Q: The target is ribosomal RNA small subunit methyltransferase G from Alphaproteobacteria: MDSSCFLFSKEVSDKLEVYYGLIKSWQNKYNLIGSSTLKNTWERHFIDSAQLFSLLPEEKKKSFVYDIGSGAGFPGMVLAIMGRKDIILCESNAKKCNFLEEVKKKTGANVIIDNIRAEALPLNSAVAVTARAVSSLSTLLKISLPLLSKNGVCIFPKGINWKKELLFAQKRFHIDYKLVKSITSEKSSIIVINEARKKNA

The starting nanobody, numbered sequentially along its chain, is: QVQLVESGGGLVQAGGSLRLSCAASGSISGAVMSGWYRQAPGKQRELVAAILRFGITIYADSVKGRFTLSRDNAKNTVYLQMNSLKPEDTAVYYCNVLTGGFYWGQGTQVTVSS

Structure prediction before any mutation:
């Protein structure tokens, strides 16, 4: 694992603490994260997101990292606070977008929050697509593949069912992928997809 | 409100060893993450090694196999055993603990002469 995924300078650390505080203050009203993860928010959400940083391709002009179904901003907001300048958080729920705007305001994160369905994003404009805990792998590929620019990648952290999801997606797609071991759970994996195409009927 | 004090830095010849210690003023047994970062002149601070609450350890690729992170909960101390040191390991080494917030030590200088 590249050590750059943990660039927690003093400045980044301070911003992540602000973000953590905002999650705690808004959680009762908006259910930003699953209640079962509240006691382990740093591991289950922040560290789990941060480990993706070293997997992101280099920034390119007029191309972006789309974080689909960002919710409370995981992983995209964390990656932006860590230093990415090309993150677009795509979230269709207006209340969650309001929360994300507050995080942006209080941390100074260099992100765009787009209250849009992922299907409406510009085609061929993503250096990467990230998504965490939002859909099946097969559904994510259907949405994400048209968005990828040349050599764009998908980076999808998956829970304990990642192998089953991968096998199911492989029935519908030819997938060129690699697996990256998750540092937050031995039973989880990060699926990095370099290329995929729909199988013929 | 945890204070971290690093020790064990210094000047060492290439191929040598050093052991860094980070003593915490309070318990670190429940810390989310405990570990070491380093910063060479003109470079960004980078992770060297960390141990997560549930026992997963991570190492930078550049130090894997040469450095060993350990934790002594009874002494509230995190150790970094650095073997086969190279000039490229020259940096200020910072202890870092995530427990209810981020805590940083003042840093200890490690200089590896060729």

A: All structures and binding effects here are computed rather than measured.

Q: The first trial changes the nanobody's CDR3 with Phe102Ile. What happens?

A: Predicted affinity falls sharply. Phe102 rests against the target's Phe8, Ser13, Leu16, Glu17 and Trp42, and its backbone hydrogen-bonds to Glu17. The variant has no reliable pose, but branched isoleucine probably cannot fill this largely hydrophobic site as a flat ring does.

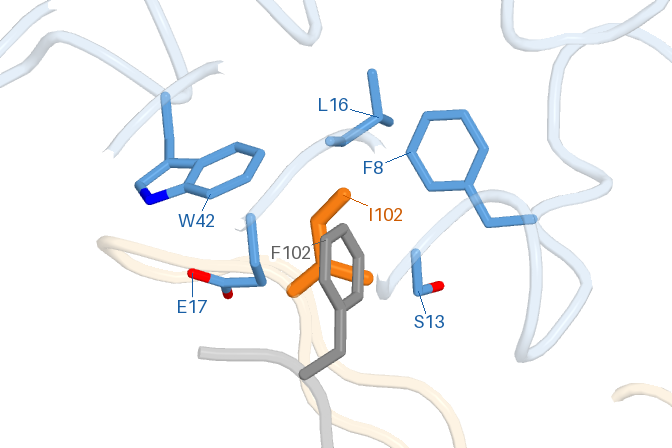
Phe102Ile near target Phe8, Leu16 and Trp42, with the old side chain gray, the new one orange and target residues blue. In every panel, a dashed line is a polar contact in that particular model; the description keeps to bonds found in a majority of the models.

Q: What about Arg53Glu in CDR2, with Gly101Leu and Phe102Trp in CDR3?

A: The combination is expected to reduce affinity greatly. Arg53 hydrogen-bonds to the target's Asn40 and forms a salt bridge with its Glu43, which glutamate could repel. Gly101 only grazes target Glu17, while tryptophan may crowd Phe102's site. The new arrangement is uncertain, and no single change can be blamed.

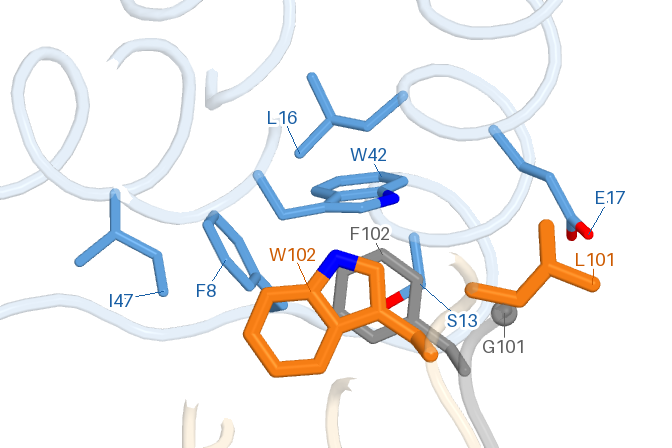
Phe102Trp and Gly101Leu near target Phe8, Glu17 and Trp42.

Q: And Val32Arg in CDR1 with Arg53Gln?

A: That is a large predicted loss, with no dependable pose. Val32 sits against the target's Trp42 and Glu43, where arginine may be too long. Neutral glutamine also cannot keep Arg53's salt bridge, so either change could matter.

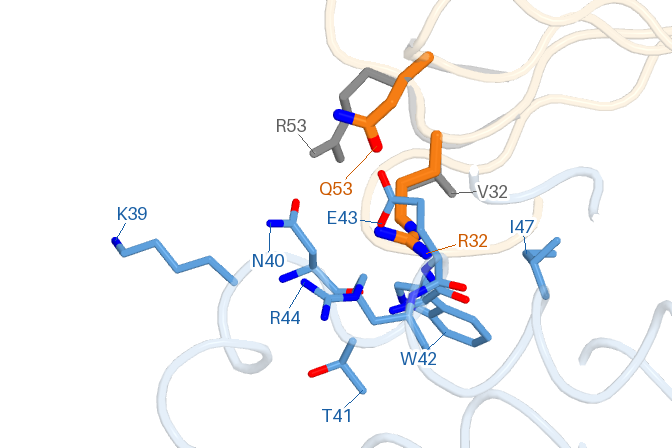
Val32Arg and Arg53Gln overlaid on the earlier pose, near target Asn40, Trp42 and Glu43.

Q: How does Val32Ile fare alongside Leu52Glu in CDR2?

A: The pair is predicted to diminish binding severely. Leu52 touches the target's Ile183, and a charge beside that nonpolar side chain is plausibly costly. Isoleucine adds just one carbon at 32, but it could crowd target Trp42; without a trustworthy pose, neither explanation is settled.

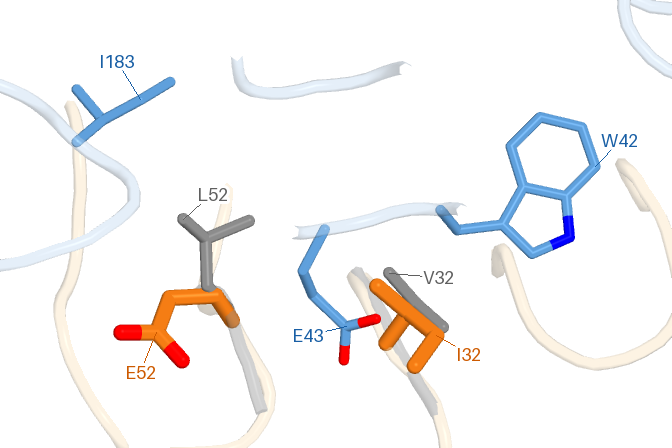
Val32Ile and Leu52Glu overlaid on the earlier pose, near target Trp42, Glu43 and Ile183.

Q: What does Ile58Arg, also in CDR2, do alone?

A: Predicted affinity falls, though less steeply than in the earlier trials. Ile58 lies against the target's Phe6. The variant's placement is unclear, but a long, charged side chain probably covers that ring less well than a compact hydrophobic one.

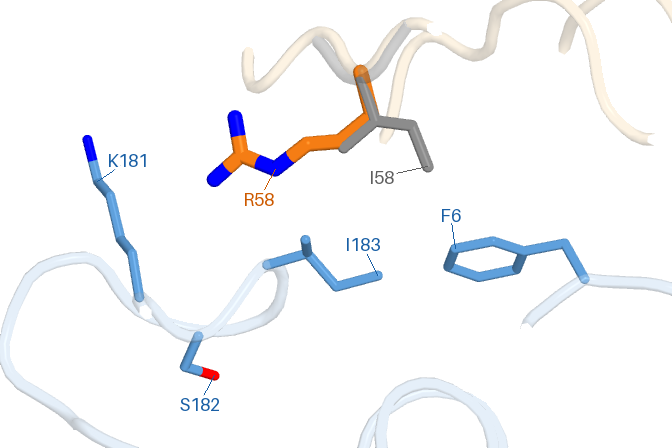
Ile58Arg overlaid on the earlier pose, near target Phe6, Lys181 and Ile183.

Q: Suppose CDR2 takes Leu52Gln and Tyr59Val?

A: A large loss is predicted, and the complex is poorly defined. Glutamine puts a polar amide where Leu52 meets the target's Ile183. Tyr59 has no consistent target contact, though replacing it could disturb the nanobody's own structure.

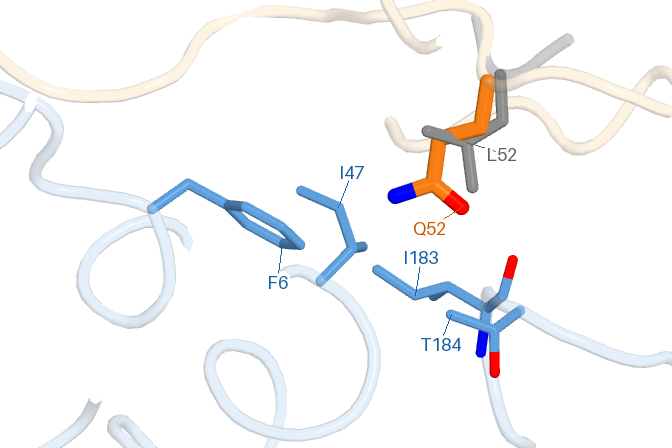
Leu52Gln overlaid on the earlier pose, near target Phe6, Ile47 and Ile183.

Q: What is the outcome of Phe102Pro?

A: It is expected to reduce affinity drastically, leaving no convincing pose. Proline lacks the reach to span the target's Phe8, Leu16 and Trp42. It also constrains the backbone and has no amide hydrogen, which may disrupt the hydrogen bond to target Glu17.

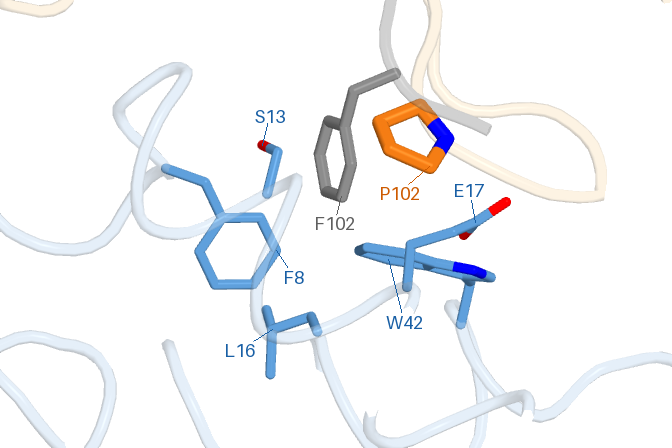
Phe102Pro near target Phe8, Leu16, Glu17 and Trp42.

Q: And Met33Ala in CDR1, with Gly101Lys and Phe102Met?

A: Predicted affinity drops far below the current lead's. Met33 and Phe102 both touch the target's Phe8, so shortening one and removing the other's ring probably leaves it poorly covered. Lysine could pair with target Glu17, but the pose is too uncertain to tell.

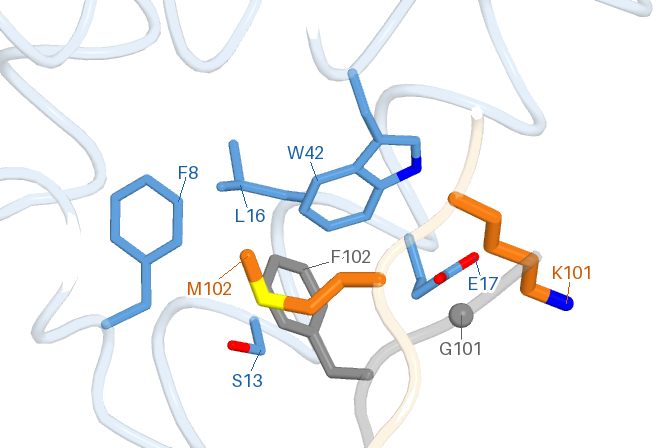
Phe102Met and Gly101Lys near target Phe8, Leu16 and Glu17.

Q: What follows from Ile56Leu in CDR2?

A: Predicted affinity is essentially unchanged. Leucine meets the target's Ile183 just as isoleucine does, suggesting that the exact branching matters little here. The starting design remains the current lead.

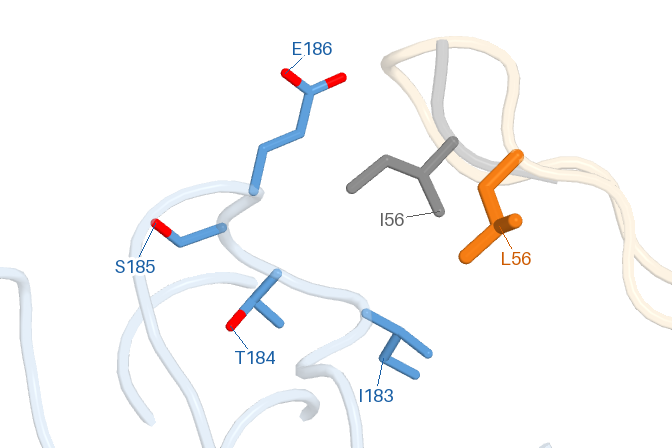
Ile56Leu near target Ile183, Thr184 and Ser185.

Q: How about Leu52Lys and Arg53Val, plus Leu98Thr in CDR3?

A: Together they bring a heavy predicted loss. Lysine places a charge by the target's Ile183, valine cannot form the salt bridge to its Glu43, and threonine offers its Trp42 less nonpolar surface than Leu98 does. Any of these could contribute, and no firm pose emerges.

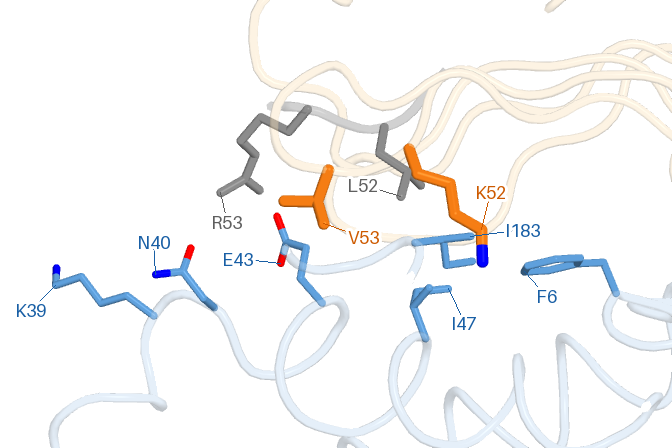
Leu52Lys and Arg53Val overlaid on the earlier pose, near target Asn40, Glu43 and Ile183.

Q: What if Ile58Asp accompanies Phe102Leu?

A: This is predicted to diminish binding greatly. Aspartate replaces a hydrophobic partner of the target's Phe6 with a charge, and leucine removes the ring beside its Phe8 and Trp42. The new contacts are unresolved, and the effects cannot be separated here.

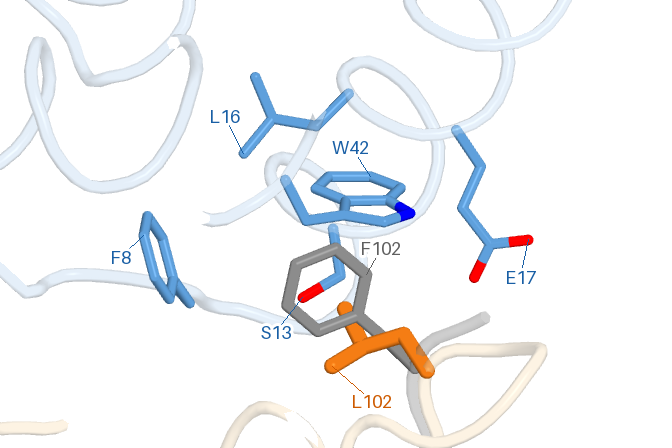
Phe102Leu overlaid on the earlier pose, near target Phe8, Leu16 and Trp42.

Q: What does Gly101His do?

A: It is expected to enhance affinity. Where glycine only brushes the target's Glu17, histidine lies against it and makes a hydrogen bond. Its ring can donate a hydrogen to a carboxylate, which plausibly explains the gain. This variant becomes the current lead.

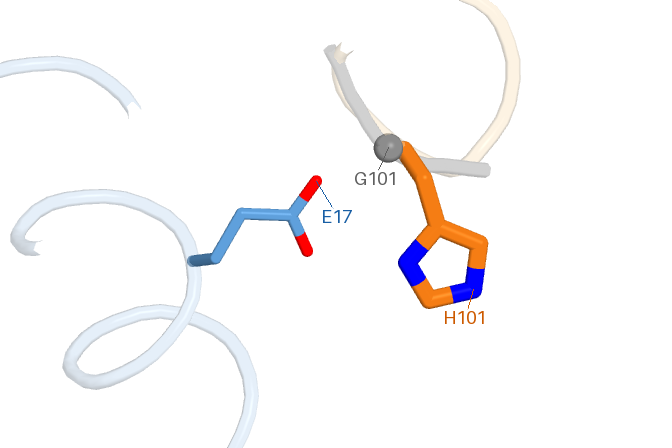
Gly101His beside target Glu17.

Q: With His101 in place, how does Phe102Leu fare alone?

A: Predicted affinity falls steeply, and the pose becomes unreliable. Leucine, like isoleucine, is hydrophobic yet apparently cannot replace the ring among the target's Phe8, Leu16 and Trp42. Shape and size seem to matter as well.

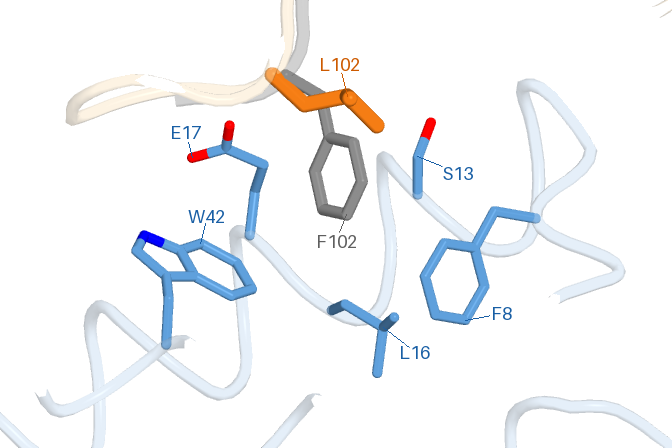
Phe102Leu overlaid on the earlier pose, near target Phe8, Glu17 and Trp42.

Q: What about Leu52Phe and Phe54Ile in CDR2, with Thr99Arg in CDR3?

A: The set is predicted to boost binding. Phe52 keeps leucine's contact with the target's Ile183 and also reaches its Phe6 and Ile47. Phe54 hardly meets target Glu43 in the current lead, whereas Ile54 lies along target Ile183, Thr184 and Ser185. The nanobody's Leu98 now touches target Ile47 too, while neither residue at 99 makes a lasting contact.

Fuller hydrophobic packing is a likely reason, although no change is isolated. All three carry forward into the current lead.

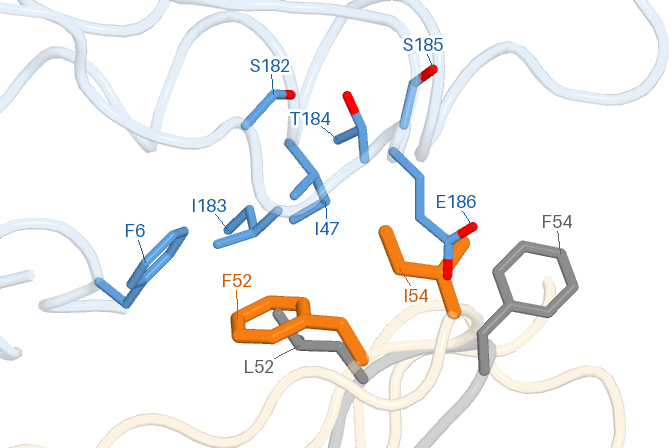
Phe54Ile and Leu52Phe near target Phe6, Ile47, Ile183 and Ser185.

Q: And Ile56Val?

A: Predicted affinity holds about level. The smaller valine still reaches the target's Ile183, so this position appears tolerant of similar aliphatic side chains. The current lead keeps Ile56.

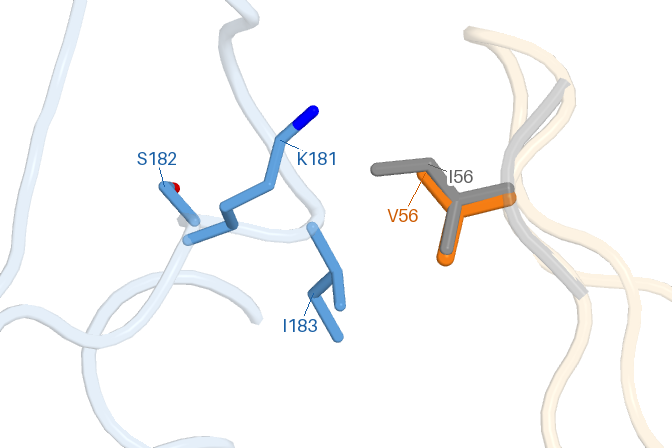
Ile56Val near target Lys181, Ser182 and Ile183.

Q: What comes of Ile54Asn with Gly100Asp in CDR3?

A: The result is a predicted gain, and both changes enter the current lead. Asn54 trades isoleucine's packing for a hydrogen bond to the backbone of target Ile183, a natural partner for an amide side chain. Asp100 keeps glycine's backbone hydrogen bond to target Trp42.

Elsewhere, the nanobody's Val32 loses contact with target Ile47, and its Arg53 stops packing against target Glu43 but retains the salt bridge. The new hydrogen bond may outweigh these losses, though Asp100 could contribute in ways the contacts do not show.

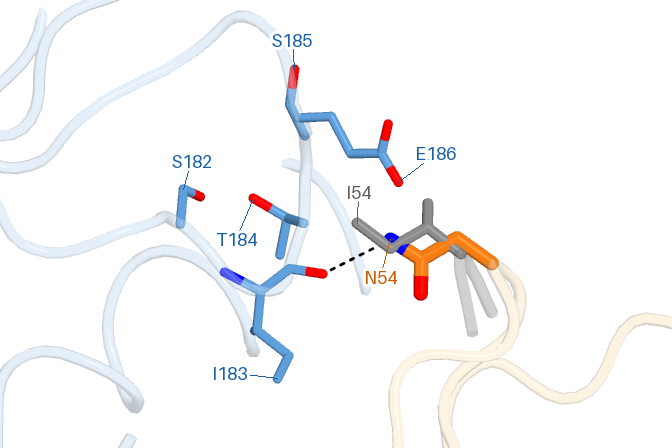
Ile54Asn near target Ile183, Thr184 and Ser185.

Q: Which design is best overall?

A: The current lead, with Leu52Phe, Phe54Asn, Thr99Arg, Gly100Asp and Gly101His. Its predicted affinity is far above the start's, and its interface is confidently modelled.

Its sequence is: QVQLVESGGGLVQAGGSLRLSCAASGSISGAVMSGWYRQAPGKQRELVAAIFRNGITIYADSVKGRFTLSRDNAKNTVYLQMNSLKPEDTAVYYCNVLRDHFYWGQGTQVTVSS

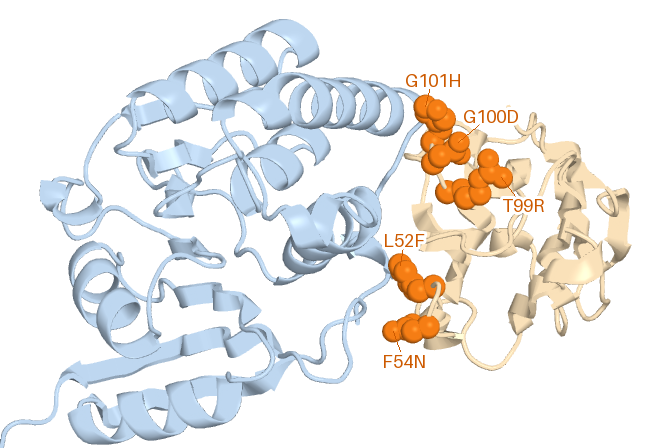
The final complex, with the target pale blue, the nanobody pale orange and side chains that differ from the start as orange spheres.

Q: What does this target want from a binder?

A: The predictions favor phenylalanine at nanobody position 102, among the target's Phe8, Leu16 and Trp42, and a hydrogen-bonding histidine at 101 for target Glu17. They also favor hydrophobic cover for the target's Phe6, Ile47 and Ile183, supplied by the nanobody's Phe52, Ile58 and Leu98, with isoleucine, leucine or valine at 56. Its Met33 and framework Tyr37 and Trp104 surround target Phe8, though the framework pair is untested.

Among polar contacts, the favored design keeps Arg53 for target Glu43 and adds Asn54 for the backbone of target Ile183. Support for positions 33, 52, 53, 54 and 98 comes only from combined changes.

The predictions argue most directly against isoleucine, leucine or proline at 102 and arginine at 58. More tentatively, they discourage polar or charged side chains at 52 and giving up the positive charge at 53.